Residue swaps in a small helical binder for the FlgN protein

The surface of bacterial FlgN that this binder covers is mostly helical. FlgN is known as a chaperone for flagellar proteins. The covered patch has a greasy middle built from leucine, valine, alanine and tryptophan side chains. Lysines and an arginine dot its edges, and a few loop residues lie at its margin. A partner for such a patch has to bury oily side chains while answering the positive charges around them. The binder is a minibinder of 70 residues, and its second and third helices, with the loop between them, face the target.

Target sequence, FlgN: MPKTDFPGFLRKVKPEITLVEGLLRQPLSEEPEGLIADLLKIEVWYARIQTILAFAEGYLDLAEREKLPTKETRTELDREKELASRVAAERLLRDRASGLVEALKTRIMLGQTLLNYYRDVHVSDRPRTRKPSGPDGF

Starting binder sequence: MIERAREIAERMAEAAQRGDLEELRRLYREFSRVIIDVYPDIDSDEDAKEFNEILDIVAAGLYRLYRALR

Every structure and every binding result described here was computed by a model; none was measured in a laboratory. Variants were built one after another, each from the best design so far, called the parent.

The first variant carried two swaps in the binder's third helix, Asp56Glu and Leu62Phe. In the parent, Asp56 formed a salt bridge with the target's Lys41, and Leu62 packed against the target's Leu40. Computed binding went down sharply, and the parent was kept. The model no longer settled on a trustworthy placement, so there were no new contacts to read. Both replacements are larger than the originals, and one or both may have fitted poorly, but the pair cannot be separated.

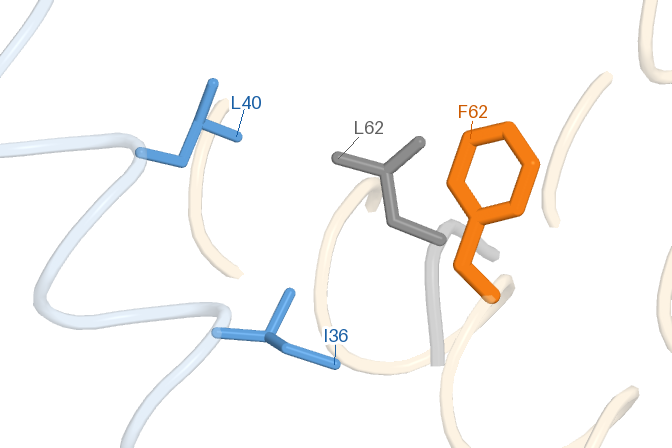
Close-up of the binder's Leu62Phe, with the old side chain in gray, the new one in orange and the target's Ile36 and Leu40 in blue, the variant being laid onto the earlier design's pose. Throughout, dashed lines are the polar contacts of just the one model drawn; only those that persist from model to model count as bonds in the text.

The next variant combined Leu55Phe and Leu69Gln, also in the third helix. Leu55 had nestled among the target's Leu40, Lys41 and Val44, near the centre of the interface, while Leu69 only grazed the target's Arg119. Together the swaps were expected to hurt binding badly, and the parent stayed. Again the model gave no reliable arrangement. The larger ring at position 55 may have been too bulky for a central spot, though the loss of a greasy residue at 69 could also have contributed.

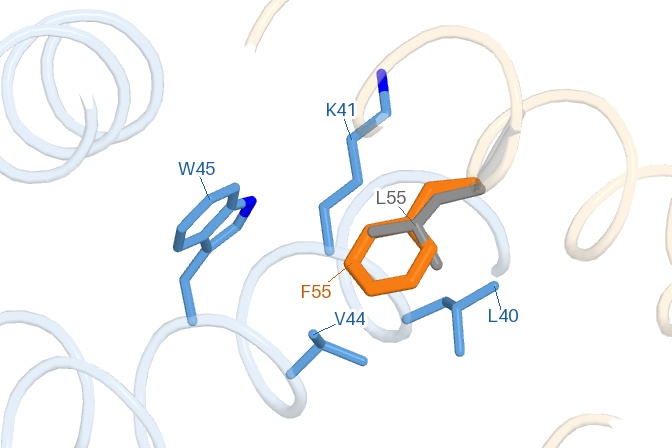
Close-up of the binder's Leu55Phe beside the target's Leu40, Lys41, Val44 and Trp45, laid onto the earlier design's pose.

Tyr39Phe and Asn52Arg came next. Tyr39, in the second helix, used its side chain to hydrogen-bond to the backbone of the target's Val44, and it also packed on Val44 and Arg48. Asn52, in the third helix, hydrogen-bonded to the target's Trp45 and rested on Leu19 and Lys41. Computed binding fell a long way, so the parent was unchanged. No dependable pose emerged. One plausible cause is that Asn52Arg set a positive charge close to the target's Lys41, but the swap at 39 was not tested separately.

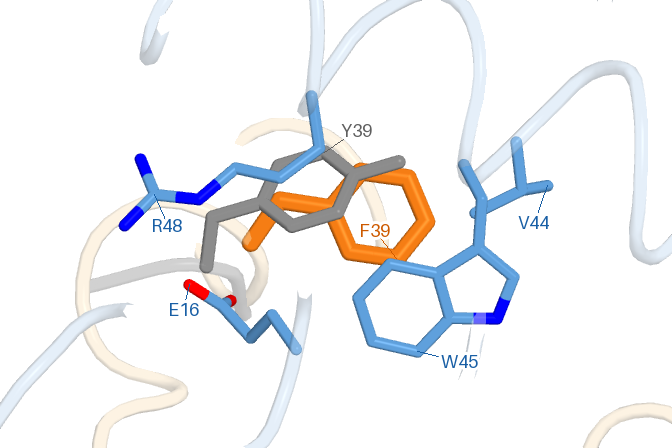
Close-up of the binder's Tyr39Phe with the target's Glu16, Val44, Trp45 and Arg48, laid onto the earlier design's pose.

The following variant paired Asp43Glu with Phe51Tyr. Asp43, in the loop between the second and third helices, made a salt bridge with the target's Lys12. Phe51, in the third helix, packed on the target's Val44 and Trp45. The model expected this pair to hurt binding heavily, and the parent remained in place. It could not place the variant with confidence. Glutamate keeps the charge but is longer, and tyrosine adds a polar group where the contacts had been greasy; either change might have mattered.

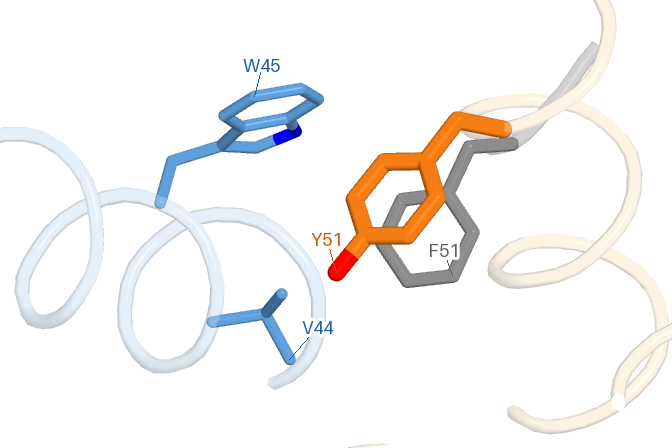
Close-up of the binder's Phe51Tyr beside the target's Val44 and Trp45, laid onto the earlier design's pose.

Two small residues of the third helix were then exchanged, Ala48Ser and Ala59Phe. Ala48 lay at the fringe of the target's Pro15, Leu19 and Trp45, touching them only lightly, and Ala59 packed on the target's Ala37. Large losses in computed binding followed, and the parent was retained. The predicted pose was not reliable enough to interpret. Where alanine had met alanine, a phenylalanine probably asked for more room than was available, although the serine was present as well.

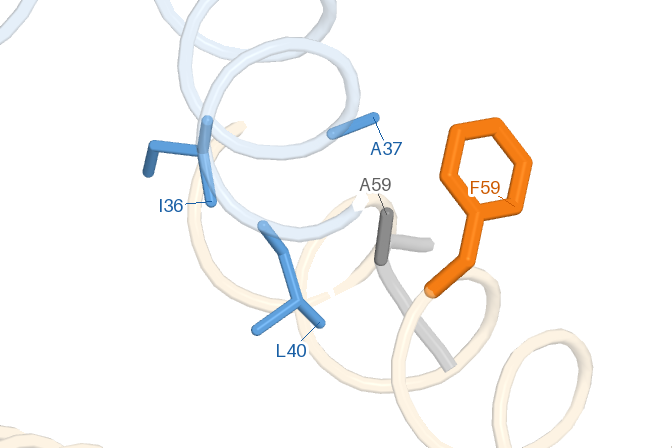
Close-up of the binder's Ala59Phe with the target's Ile36, Ala37 and Leu40.

Asn52Ala and Asp56Ser formed the next variant. As before, Asn52 hydrogen-bonded to the target's Trp45 and packed on Leu19 and Lys41, while Asp56 held Lys41 through a salt bridge. Binding was predicted to be far weaker, and the parent was not replaced. The model found no convincing pose. Between them, the swaps removed a side chain able to hydrogen-bond and a negative charge facing a lysine, which offers a reasonable explanation without showing which loss weighed more.

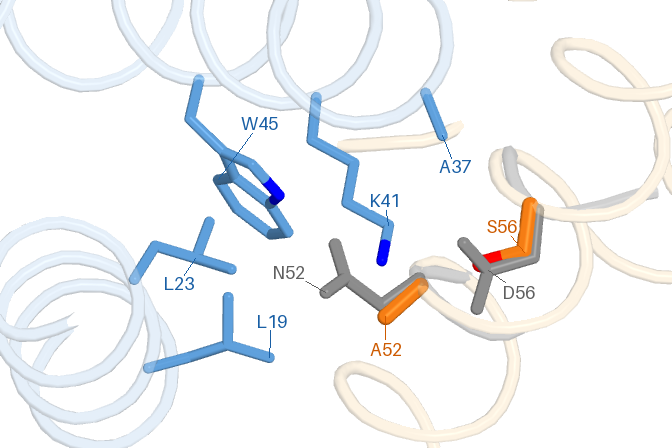
Close-up of the binder's Asn52Ala and Asp56Ser with the target's Leu19, Leu23, Ala37, Lys41 and Trp45, laid onto the earlier design's pose.

Tyr39Phe then returned, this time with Phe51Leu. Tyr39 still had its side-chain hydrogen bond to the backbone of the target's Val44 and its packing on Val44 and Arg48; Phe51 still packed on Val44 and Trp45. Computed binding went up by a large margin, and this variant became the new parent. Phe39 now packed on the target's Val44, Trp45 and Arg48, Leu51 kept Trp45, and the binder's Ala48 also came to rest on Trp45. The pair perhaps suited this oily corner better by being less polar at 39 and less bulky at 51, but the gain belongs to both swaps together.

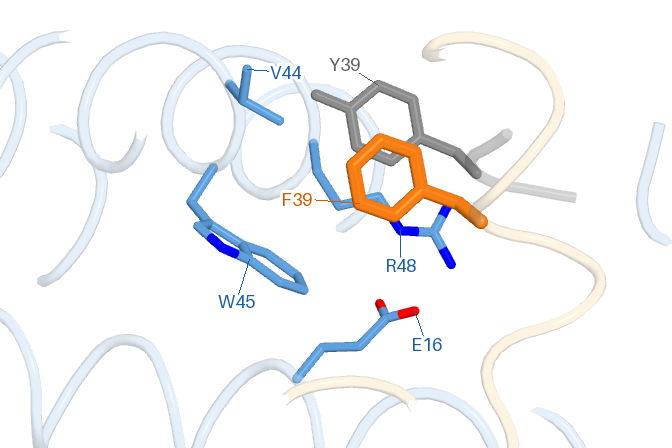
Close-up of the binder's Tyr39Phe with the target's Glu16, Val44, Trp45 and Arg48.

From this parent, a variant was made with Val38Ala and Pro40Asp at the end of the second helix. Val38 had no steady contact with the target, and Pro40 made a hydrogen bond to the target's Lys12 through its own backbone. The pair was expected to hurt, plainly though not drastically, so the parent held. Asp40 kept the backbone bond to Lys12 and added a salt bridge with the target's Arg48 and a side-chain hydrogen bond to the backbone of Met1. Meanwhile the binder's Ala48 and Leu51 lost their packing on Trp45. That lost greasy contact may have outweighed the new polar ones.

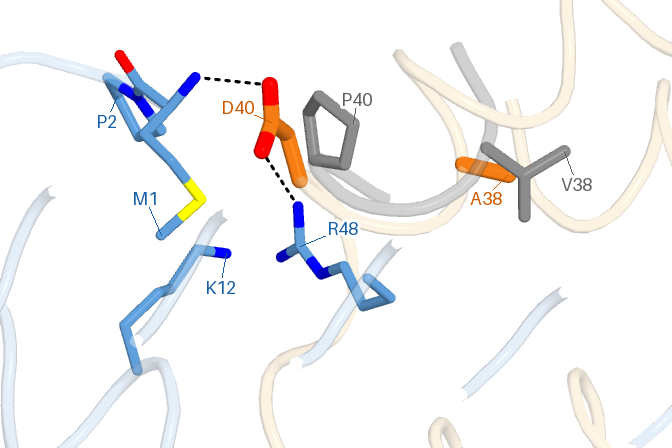
Close-up of the binder's Pro40Asp and Val38Ala with the target's Met1, Pro2, Lys12 and Arg48.

Asp43Asn and Leu51Arg were tried next. Asp43 bridged to the target's Lys12, and Leu51 packed on Trp45. Computed binding dropped steeply and the parent was kept. No pose could be trusted. The variant gave up a negative charge opposite a lysine and put a charged side chain where a greasy one had been, so either swap could have done harm.

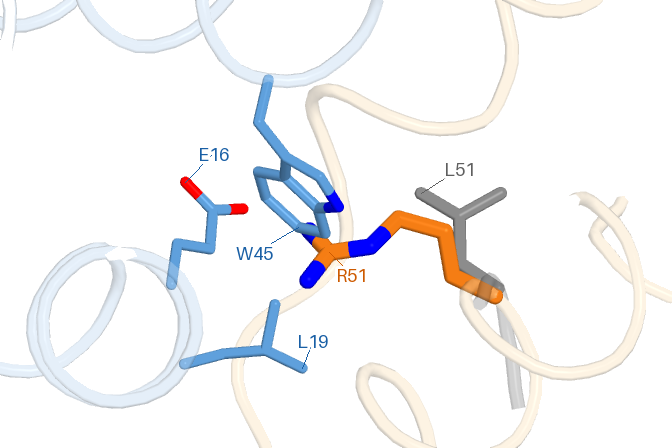
Close-up of the binder's Leu51Arg with the target's Glu16, Leu19 and Trp45, laid onto the earlier design's pose.

Another variant took position 51 back to its original residue with Leu51Phe and added Tyr63Ser. Leu51 touched the target's Trp45; Tyr63, farther along the third helix, packed on Pro32, Glu33 and Ile36. The model again expected a severe loss, and the parent stood. Phe51 reached both Val44 and Trp45, but Ser63 kept only Glu33, packing on it and hydrogen-bonding to its backbone. Serine is too small to replace tyrosine's broad packing, a likely part of the loss, though the swap at 51 may have added to it.

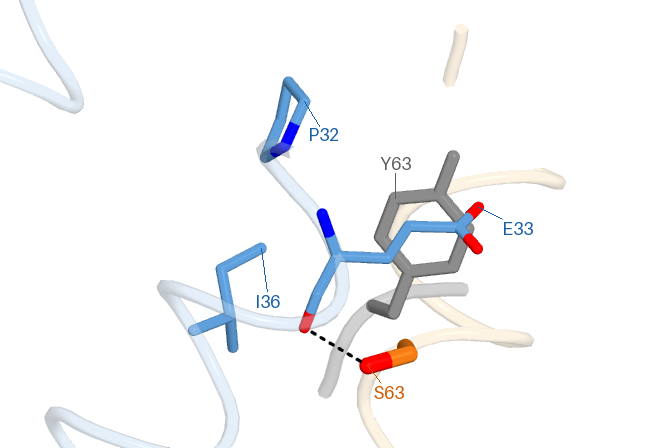
Close-up of the binder's Tyr63Ser with the target's Pro32, Glu33 and Ile36.

Asp43Glu was then combined with Asn52Val. Asp43 had its salt bridge to the target's Lys12, and Asn52 its hydrogen bond to Trp45 and packing on Leu19 and Lys41. Predicted binding was much worse, leaving the parent as it was. Neither new side chain held a steady contact with the target, and the binder's Leu55 lost its packing on Val44. Valine cannot supply the side-chain hydrogen bond that asparagine had made, which may explain part of the result.

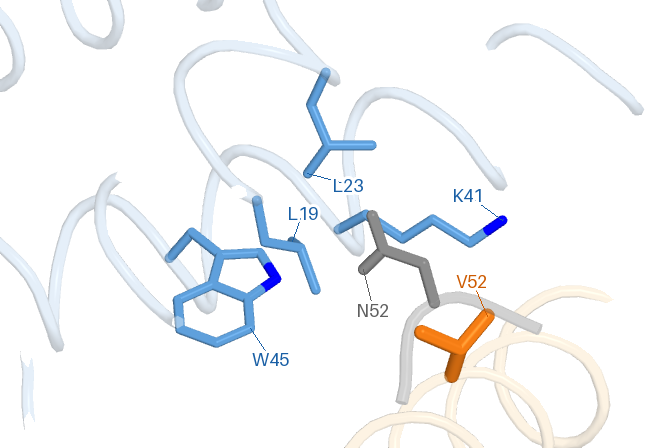
Close-up of the binder's Asn52Val with the target's Leu19, Leu23, Lys41 and Trp45.

Pro40Asp came back beside a different partner, Ile35Leu. Ile35, in the second helix, packed on the target's Val44, and Pro40 made its backbone hydrogen bond to Lys12. This time computed binding went up clearly, and the variant became the parent. Leu35 still packed on Val44, while Asp40 did little more than brush Lys12. The listed contacts do not account for the gain, and it cannot be assigned to either swap.

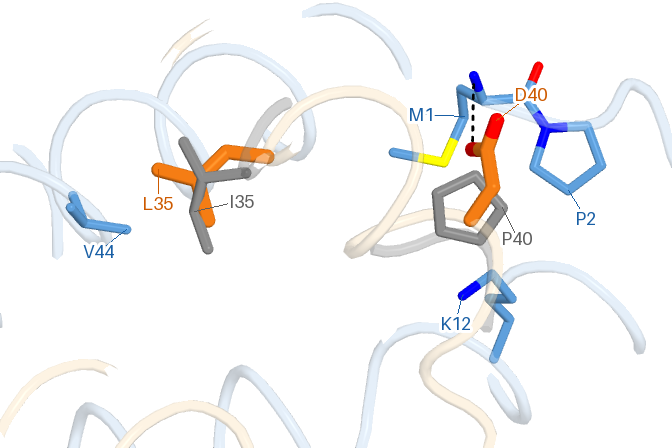
Close-up of the binder's Pro40Asp and Ile35Leu with the target's Met1, Pro2, Lys12 and Val44.

Asn52Val was tried again, now with Tyr66Phe. Asn52 still bonded to the target's Trp45 and packed on Leu19 and Lys41; Tyr66, near the end of the third helix, packed on Ile36 and Leu115. The pair was expected to hurt greatly, and the parent survived. Phe66 actually packed more widely, over Pro32, Ile36, Leu115 and Arg119, whereas Val52 kept only Leu19. The lost polar contact at 52 is the likelier culprit, since packing at 66 had not shrunk.

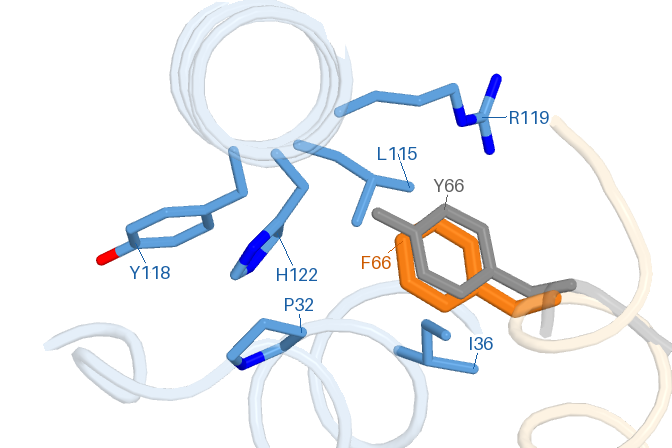
Close-up of the binder's Tyr66Phe with the target's Pro32, Ile36, Leu115, Tyr118, Arg119 and His122.

Ile42Leu and Asn52Asp followed. Ile42, in the loop, packed on the target's Glu16 and made a backbone hydrogen bond to Lys12, and Asn52 had its usual contacts with Leu19, Lys41 and Trp45. Computed binding went down by a wide margin, so the parent continued. Leu42 kept the backbone bond but not the packing on Glu16. Asp52 gained a salt bridge with Lys41 yet lost both Leu19 and the bond to Trp45. The new charge pairing apparently did not make up for those losses.

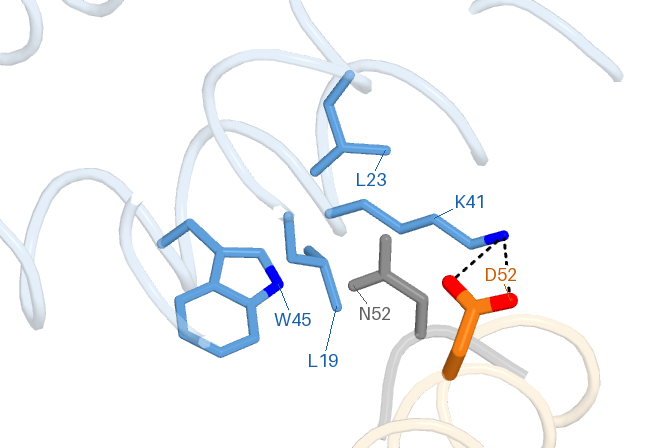
Close-up of the binder's Asn52Asp with the target's Leu19, Leu23, Lys41 and Trp45.

The next variant carried Phe39Asn and Val58Ile. Phe39 packed on the target's Val44, Trp45 and Arg48 and made a backbone hydrogen bond to Lys12; Val58, in the third helix, packed on Leu40. The outlook was far poorer than for the parent, which was retained. The model offered no firm pose. A small polar asparagine is a poor substitute for an aromatic ring on a greasy surface, a probable cause, although the bulkier isoleucine was not tested apart from it.

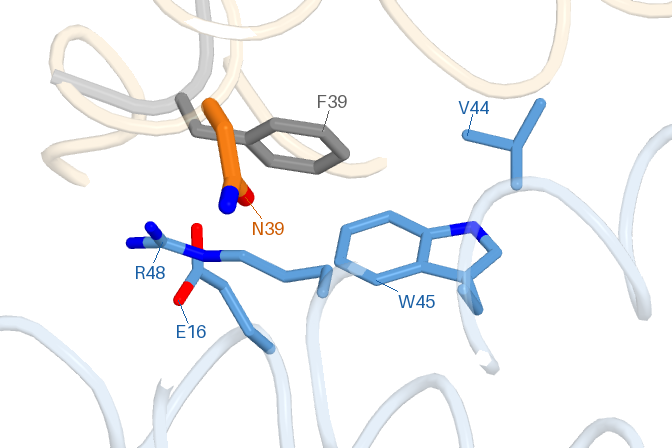
Close-up of the binder's Phe39Asn with the target's Glu16, Val44, Trp45 and Arg48, laid onto the earlier design's pose.

Ala13Leu and Tyr28Lys were made next. Ala13, in the first helix, had no steady contact with the target, and Tyr28, in the second, barely met Leu40. The combination was expected to help, by a clear step, and it replaced the parent. Leu13 still had no steady contact, but Lys28 packed on the target's Phe138, and the binder's Tyr66 gained packing on Pro32. Lysine's long chain may suit the aromatic ring of Phe138, while any contribution from Leu13 is not visible in the contacts.

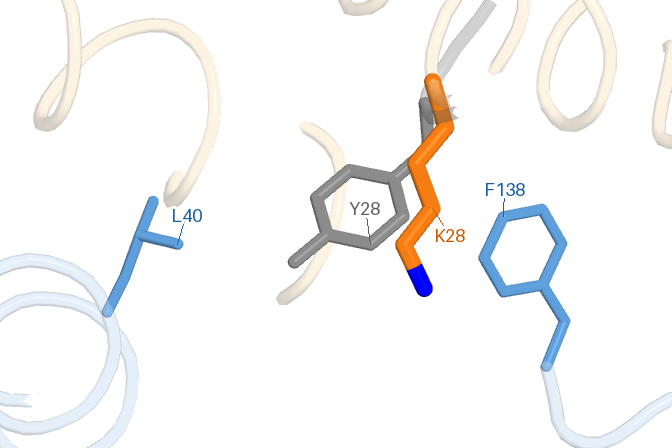
Close-up of the binder's Tyr28Lys with the target's Leu40 and Phe138.

That last variant was the best design overall, with computed binding far above that of the start. It carried Ala13Leu, Tyr28Lys, Ile35Leu, Tyr39Phe, Pro40Asp and Phe51Leu.

Final binder sequence: MIERAREIAERMLEAAQRGDLEELRRLKREFSRVLIDVFDDIDSDEDAKELNEILDIVAAGLYRLYRALR

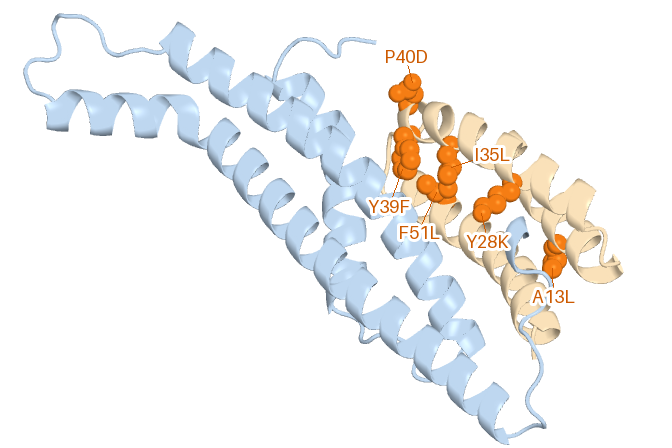
The whole final complex, with the target in pale blue, the binder in pale orange and the side chains that differ from the start shown as orange spheres.

Taken together, the predictions favor a binder that lays a greasy ridge on this surface and fixes it with a few well-placed polar groups. Binder positions 35, 39, 51 and 55 carry the packing around the target's Val44 and Trp45. Leucine served at 35, 51 and 55, and phenylalanine at 39; arginine at 51 and asparagine at 39 appeared only in variants that fared badly. Position 52 favors asparagine, which both packs and hydrogen-bonds to Trp45: arginine, alanine, valine and aspartate all coincided with large losses, though always beside a second swap. Aspartate is favored at 43 and 56, facing Lys12 and Lys41, and even glutamate did poorly there in company. Farther along, Tyr63 and Tyr66 offer broad aromatic packing near Pro32 and Ile36; serine at 63 looks unwise, while phenylalanine at 66 remains unresolved. Alanine at 59 and leucine at 55 and 62 are the safer choices, since phenylalanine at each came with a steep predicted loss. Position 40 depends on its surroundings, as aspartate there appeared in both a weaker and a stronger variant. At the margin, a lysine at 28 can reach Phe138. Because every variant changed two residues at once, these are preferences to test one by one, not settled rules.